Nanobody substitutions against a DUF2249 protein

The target was a DUF2249 domain-containing protein from Pseudomonadota.

Target sequence: MTERIIDARWLAPPEPMELTLAALEVLEPGGRLRLLIHREPHMLFSILEEWGYAYLTHANDDGSYDILIWHQGHPAPGSDQTLP

Starting nanobody, numbered sequentially along the chain: QLQLQESGPGLVKPSETLSLTCTVSGGSISRSRGYWGWIRQPPGKGLEWIGHILSYNYTNYNPSLENRVTISVDTSKNQFSLKLSSVTAADTAVYYCARIRIVGKAIDHRGQGTLVTVSS

This is the structural model for those sequences.
């Protein structure tokens, strides 16, 4: 299970949205995207739901957000995927 | 199968607003990945990107046109539209609506195109 990280903190619009949407378009079915962003991306959440992505949001102490995104119907982060 | 069809007046007077609608069938604007956009081809010239929108009114416009262009979406009608204000003869072109991939900005579906002539 691979995780791609996009650090979009301090990037000016429209760059954070463009980078995130481009990464989502090519995200493999079992892959995960972690987005670091300085403000809550309200529009993105609506898009994720309509396009069939699941997500978890964590608000950091410094006011930034850590958002983990994956394909709906795949195991949530923290699910045991251990191989022998 | 996704299909796009342009509609609107083929003749527009100078200084007026060019207005086109794209009707999408075989898929949903709100649930499809990608941008919904407008491109044009002036006589004897290559394709020029006008702009595109996501279903949630997230727009990007060609900087050379941005102060004259509005693209909007009506998800209830599964349509998106182009308004280009203050037209001149230079805006005469075949106009296409399209779905555009986010990665690489490649056109993956396009309408047949509609000629719009700007003439007195």
């Amino acid at each position: 299970m691979t995780e791609r990280i996009i650090d979009a903190r301090w990037l000016a619009p429209p760059e954070p949205m463009e980078l995130t949407l481009a990464a989502l378009e090519v995200l493999e079915p079992g892959g995960r995207l972690r987005l670091l962003i300085h403000r809550e991306p309200h529009m993105l959440f609506s898009i994720l739901e309509e396009w069939g992505y699941a997500y978890l949001t964590h608000a950091n102490d410094d006011g930034s957000y850590d958002i983990l995104i994956w394909h709906q119907g795949h195991p949530a982060p923290g699910s045991d995927q251990t191989l022998p | 199968q996704l299909q796009l069809q342009e509609s609107g007046p083929g003749l527009v007077k100078p200084s007026e607003t060019l207005s086109l609608t794209c009707t999408v069938s075989g898929g949903s604007i709100s649930r499809s990945r990608g941008y919904w956009g407008w491109i044009r081809q002036p006589p004897g010239k290559g394709l020029e990107w006008i702009g595109h929108i996501l279903s949630y009114n997230y727009t990007n416009y060609n900087p050379s046109l941005e102060n004259r262009v509005t693209i909007s979406v009506d998800t209830s009608k599964n349509q998106f539209s182009l308004k280009l204000s203050s037209v001149t003869a230079a805006d005469t072109a075949v106009y296409y609506c399209a779905r555009i991939r986010i990665v690489g900005k490649a056109i993956d579906h396009r309408g047949q195109g509609t000629l719009v002539t700007v003439s007195s």

Every structure and effect described here was predicted by computer, and none was measured in a laboratory.

1. Y35K and I102W were made in the starting binder, where Y35 in CDR1 hydrogen-bonded to target E18 and I102 in CDR3 lay against target L21, A22, E25 and W51. The pair was predicted to bind far worse. No reliable binding pose emerged, so neither substitution could be singled out.

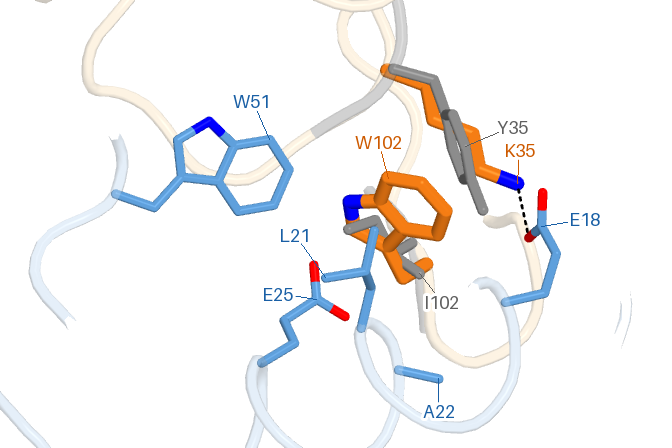
Binder I102W and Y35K near target E18, L21, E25 and W51, with old side chains gray, new ones orange and target residues blue. Each close-up shows one of several predicted models, with close polar atoms joined by dashes; a bond that most other predictions lack is treated as absent in the text.

2. Y35G and Y56D, also made in the starting binder, replaced the partner of target E18 and a CDR2 ring resting on target S46, I47 and E50. The calculation strongly disfavored them and could not place the binder with confidence. Removing two rings may have cost too much contact, and target E50 may have repelled the aspartate.

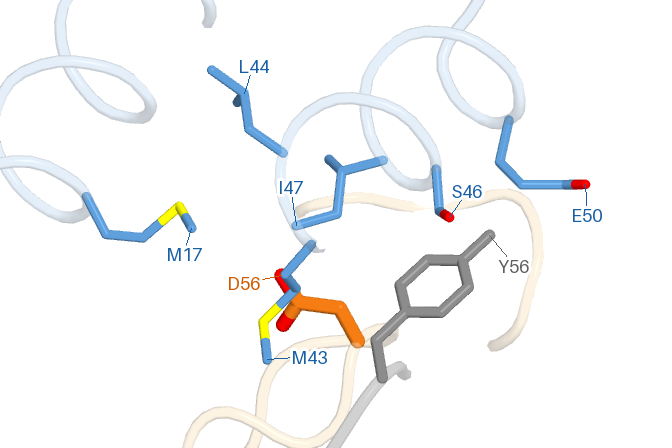
Binder Y56D laid onto the earlier design's pose, near target M43, S46, I47 and E50.

3. Y35F removed the hydroxyl that bonded to target E18, while G104D changed a CDR3 residue with no lasting target contact. This variant outperformed the start in silico and became the running best. F35 lay against target E18 and L21, and D104 made no stable contact. Binder H52 now hydrogen-bonded to target E18, and binder R33 gained a salt bridge to target E25 and a hydrogen bond to the target's W51 backbone. A less polar ring may have suited the nearby leucine, though neither substitution was tested alone.

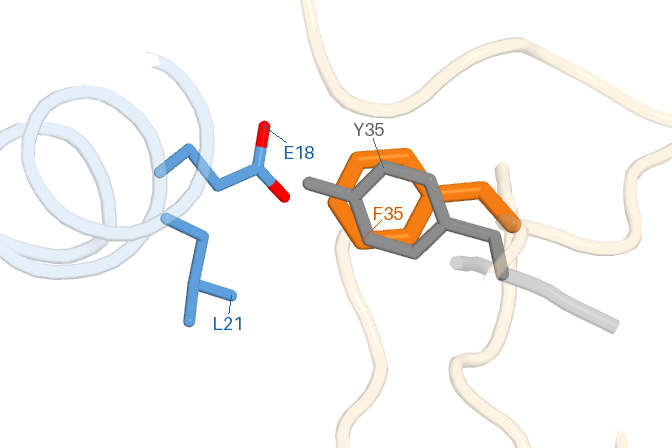
Binder Y35F beside target E18 and L21.

4. Y56R and K105G replaced a ring touching target I47, E50 and W51 and a CDR3 lysine salt-bridged to target E18. The result was a large predicted loss. Without a dependable pose, lost ring packing and lost charge pairing both remained possible causes.

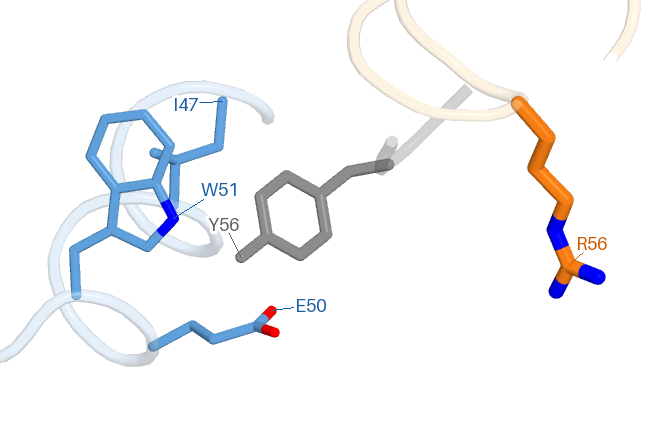
Binder Y56R laid onto the earlier design's pose, near target I47, E50 and W51.

5. R33Y and L54V altered two binder residues touching target W51, of which R33 also paired with target E25. Together they were predicted to be very harmful. The complex was too uncertain to read contacts from, but tyrosine could not have kept the salt bridge, and valine had less reach than leucine.

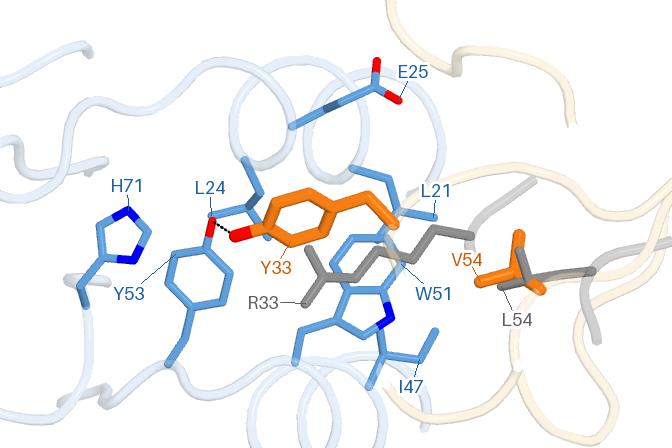
Binder R33Y and L54V near target L21, E25, I47, W51 and Y53.

6. R33Y alone replaced the arginine that linked target E25 and the backbone of target W51. It underperformed badly in silico, again with no trustworthy pose. This substitution was thus enough for a large loss without L54V, probably because the site needed arginine's positive charge and hydrogen-bond donors.

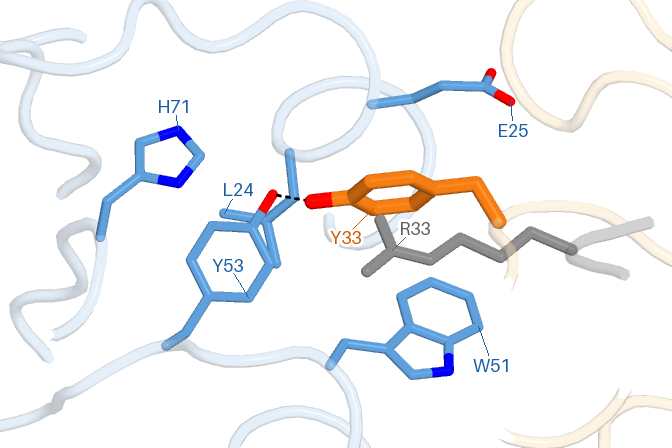
Binder R33Y near target E25, W51 and Y53.

7. Y58W and I102Y enlarged a CDR2 residue lying on target M17 and E18 and the isoleucine against target L21, E25 and W51. Predicted binding was much worse. W58 touched target P14, M17 and M43, and Y102 kept the isoleucine's neighbors, but binder R33 lost its salt bridge to target E25. The added bulk may have disturbed that pairing.

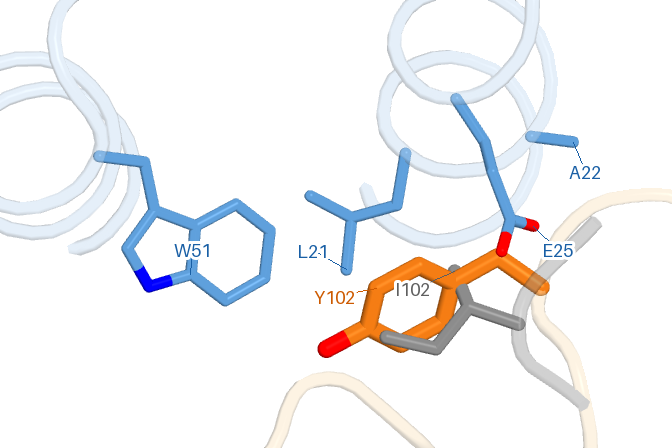
Binder I102Y near target L21, A22, E25 and W51.

8. Y56E and K105G replaced the tyrosine hydrogen-bonded to target E50 and W51 and the lysine paired with target E18. The combination was heavily disfavored by the calculation. Neither new residue held on to the target, the binder shifted, and its R33 lost the salt bridge to target E25. Adding negative charge while removing positive charge probably suited this acidic surface poorly.

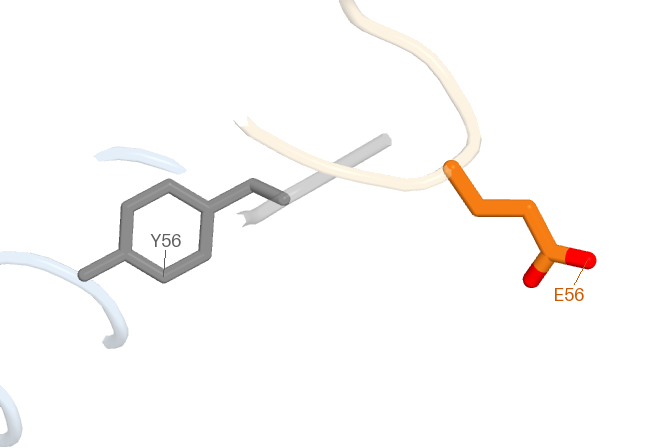
Binder Y56E, with the old binder laid onto the new pose and no target residue close enough to draw.

9. H52N and Y56W changed the CDR2 histidine bonded to target E18 and the ring on target I47, E50 and W51. A large predicted loss followed. The binder moved, leaving N52 without a stable partner and W56 against target L21, M43 and I47, while binder R33 lost its bond to the target's W51 backbone. Either the shorter residue or the larger ring could have driven the move.

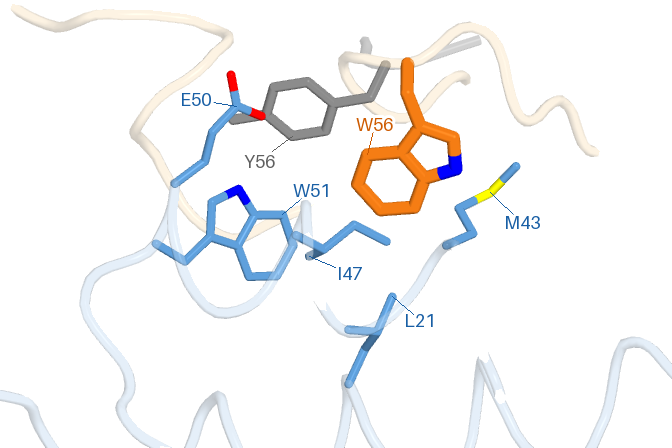
Binder Y56W near target L21, M43, I47, E50 and W51.

10. Y56N and Y58T put small polar residues in place of two rings, the first on target I47, E50 and W51, the second on target M17 and E18. The variant was predicted to bind better and became the running best. N56 hydrogen-bonded to the backbone of target M43, T58 touched target M17, and binder L54 gained contact with target M17 and L21. Smaller side chains may have let CDR2 settle more comfortably against the target's helices.

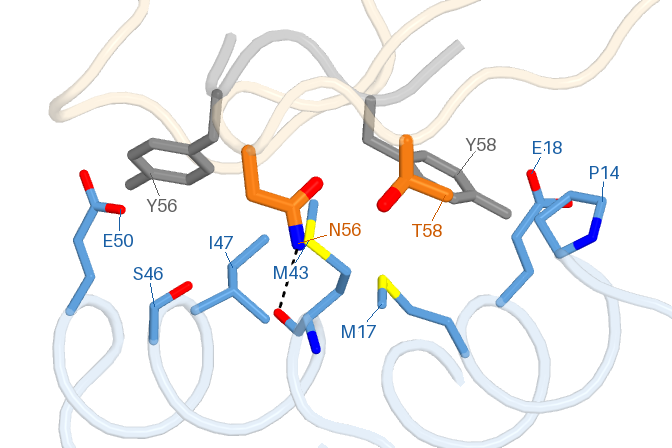
Binder Y56N and Y58T near target M17, E18, M43, I47 and E50.

11. S30P and T58V changed a CDR1 serine that grazed target E50 and the threonine on target M17. They were predicted to be harmless but no real help, so the running best stood. P30 met target E50 and made a backbone hydrogen bond to target W51, while V58 reached target M17 and M43. The contacts did not explain why no gain followed.

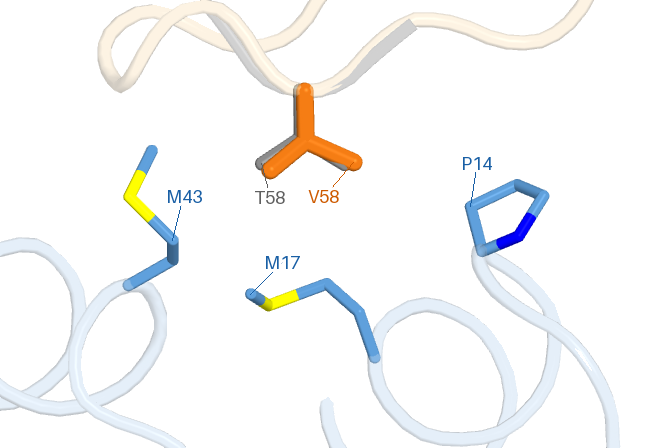
Binder T58V near target P14, M17 and M43.

12. R33F replaced the arginine that by now bonded to target E25, Y53 and the W51 backbone. The calculation disfavored it sharply and gave no reliable pose. As with tyrosine, a neutral ring apparently could not stand in for this charged, polar network.

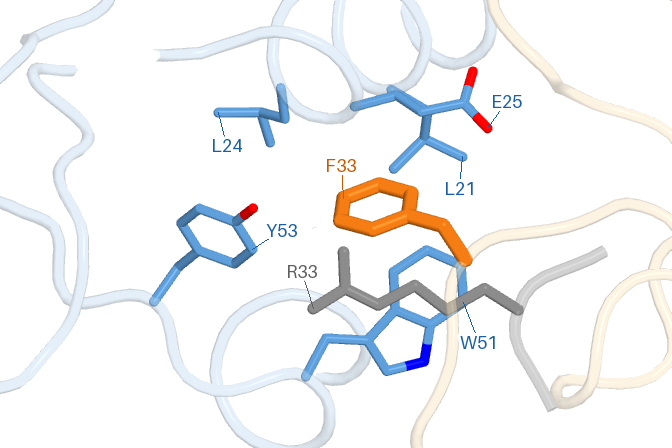
Binder R33F near target E25, W51 and Y53.

13. R31G and K105L removed two positive charges, one brushing target E50 and the other salt-bridged to target E18. The variant underperformed by a wide margin in silico. G31 bonded to target E50 through its backbone, but L105 found no lasting partner. Weaker attraction to the target's glutamates was a plausible cause, with each substitution's share unknown.

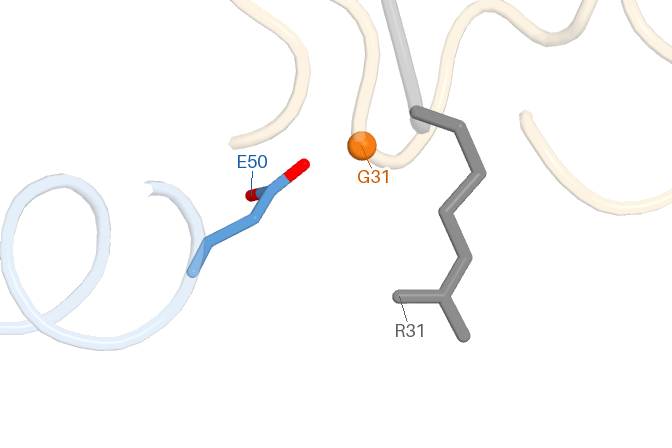
Binder R31G beside target E50.

14. N56F and I102Q replaced the asparagine bonded to the target's M43 backbone and the isoleucine on target L21, E25 and W51. This pair was predicted to be severely harmful. The binder's placement was uncertain, but phenylalanine lacked a side-chain hydrogen-bond donor, and glutamine may have been too polar for the leucine and tryptophan opposite.

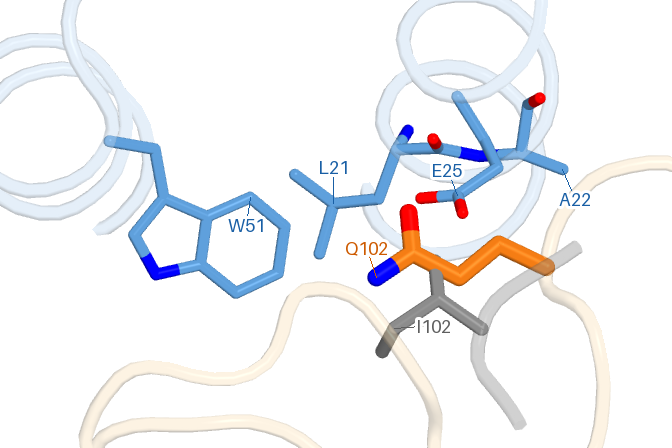
Binder I102Q near target L21, A22, E25 and W51.

15. H52R and N56W enlarged the residues hydrogen-bonded to target E18 and the target's M43 backbone, respectively. Modelled binding was far worse, and no convincing complex formed. Arginine could in principle have paired with the glutamate, so crowding at either position was one possible explanation.

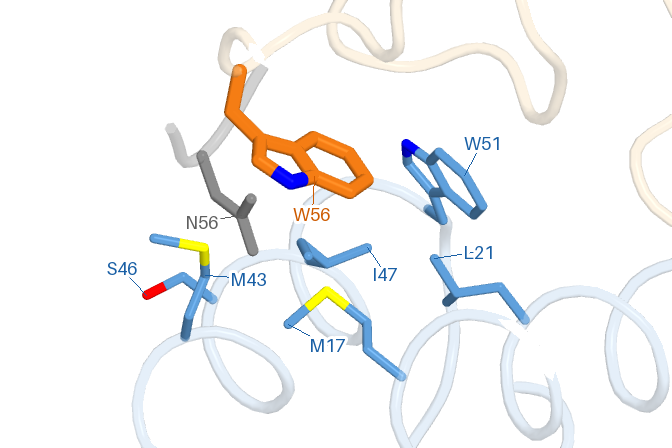
Binder N56W near target M17, M43, S46 and I47.

16. L54F and N56D changed the leucine against target M17, L21 and I47 and the amide bonded to the target's M43 backbone. They brought a steep predicted loss. F54 lay on target L21, I47 and W51, D56 only skimmed the surface, and binder R33 lost its bond to target Y53. Aspartate's inability to donate the amide's hydrogen bond may have mattered, as may the larger ring.

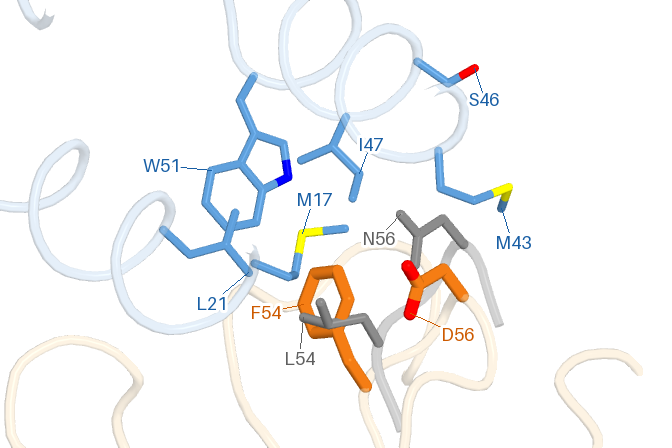
Binder L54F and N56D near target M17, L21, M43, I47 and W51.

17. N56R and T58Y replaced the asparagine on target M43 and the threonine on target M17. The variant underperformed in silico, though less severely than the preceding one. Y58 touched target M17 and hydrogen-bonded to target E18, whereas R56 had no consistent contact. Losing the asparagine's bond to the target backbone seemed the likelier cause.

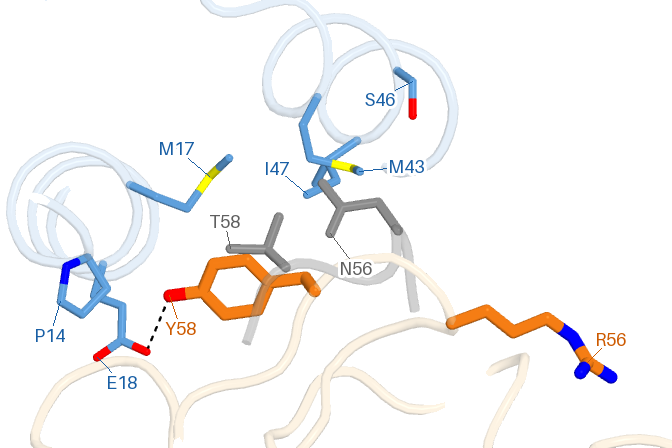
Binder T58Y and N56R near target M17, E18, M43, S46 and I47.

18. T58Y alone replaced the threonine on target M17, leaving binder N56 in place. It was favored by the calculation and became the running best. Y58 covered target M17, E18 and M43 and hydrogen-bonded to that glutamate, probably helped by its greater reach. Binder S55 and N56 gained hydrogen bonds to target E50 and S46, respectively. The comparison traced the loss in trial 17 to N56R and the gain in trial 10 to Y56N.

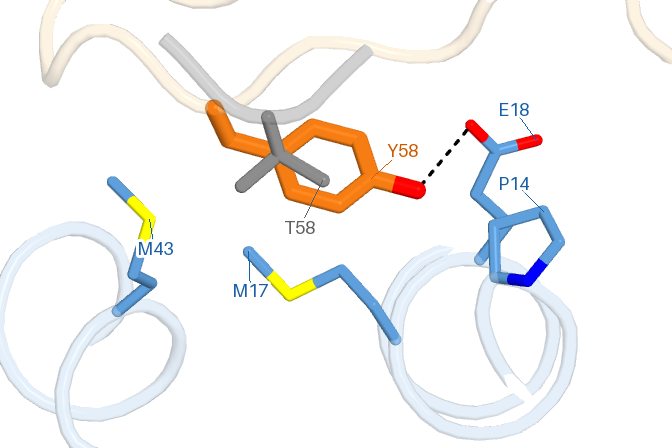
Binder T58Y near target P14, M17, E18 and M43.

19. S55R replaced the CDR2 serine hydrogen-bonded to target E50. It was predicted to bind much worse and was not kept. R55 formed a salt bridge with that glutamate, but binder N56 lost its bonds to target M43 and S46 and its contact with target I47. The long side chain probably made its charge pair at the cost of displacing its neighbor.

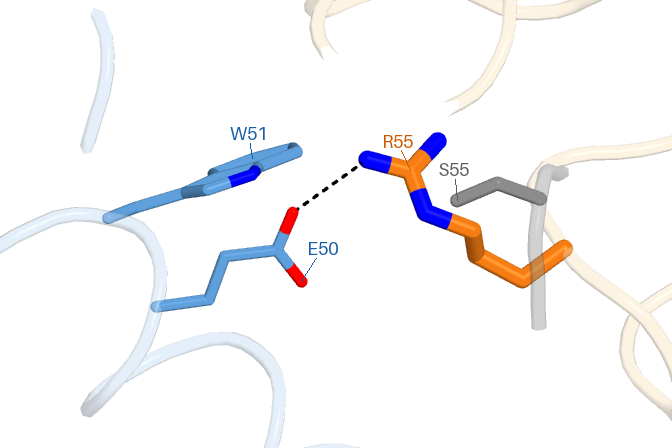
Binder S55R, with the old binder laid onto the new pose, near target E50 and W51.

The best design overall came from trial 18 and carried Y35F, Y56N and G104D, with position 58 back at its original tyrosine. It far outperformed the start in silico, and its interface was predicted with confidence.

Final sequence: QLQLQESGPGLVKPSETLSLTCTVSGGSISRSRGFWGWIRQPPGKGLEWIGHILSNNYTNYNPSLENRVTISVDTSKNQFSLKLSSVTAADTAVYYCARIRIVDKAIDHRGQGTLVTVSS

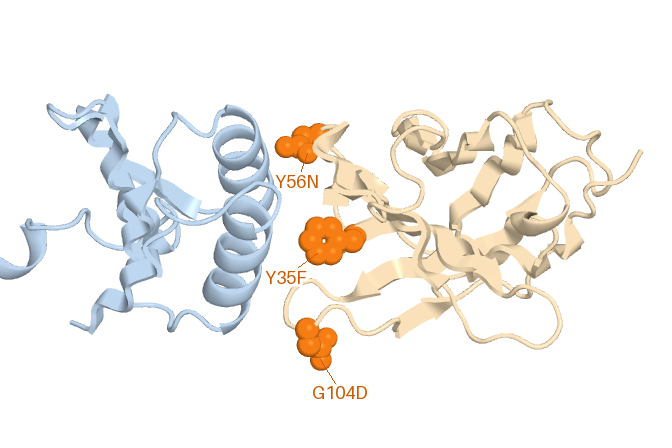
The whole final complex, with the target pale blue, the binder pale orange and side chains that differ from the start as orange spheres.

The predictions favored a binder that supplied partners for the target's glutamates while covering the hydrophobic surface beside them. The clearest requirement was arginine at binder position 33, engaging target E25, W51 and Y53. In CDR2, they favored a small serine at 55 for target E50, asparagine at 56 for target S46 and the M43 backbone, and tyrosine at 58 across target M17, E18 and M43.

Other preferences were less certain, resting on paired substitutions or contacts alone. Binder F35, H52, N60 and K105 surrounded target E18 with a ring, hydrogen bonds and a positive charge. Medium-sized aliphatic side chains appeared to suit binder position 54, against target I47 and W51, and position 102, against target L21, E25 and W51.

The calculation disfavored aromatic replacements for binder R33 and arginine at 55 or 56. It also disfavored every pair that put an acid, phenylalanine or tryptophan at 56, or that replaced binder H52, L54, I102 or K105. Even a new salt bridge came with a predicted loss when the neighboring hydrogen bonds gave way.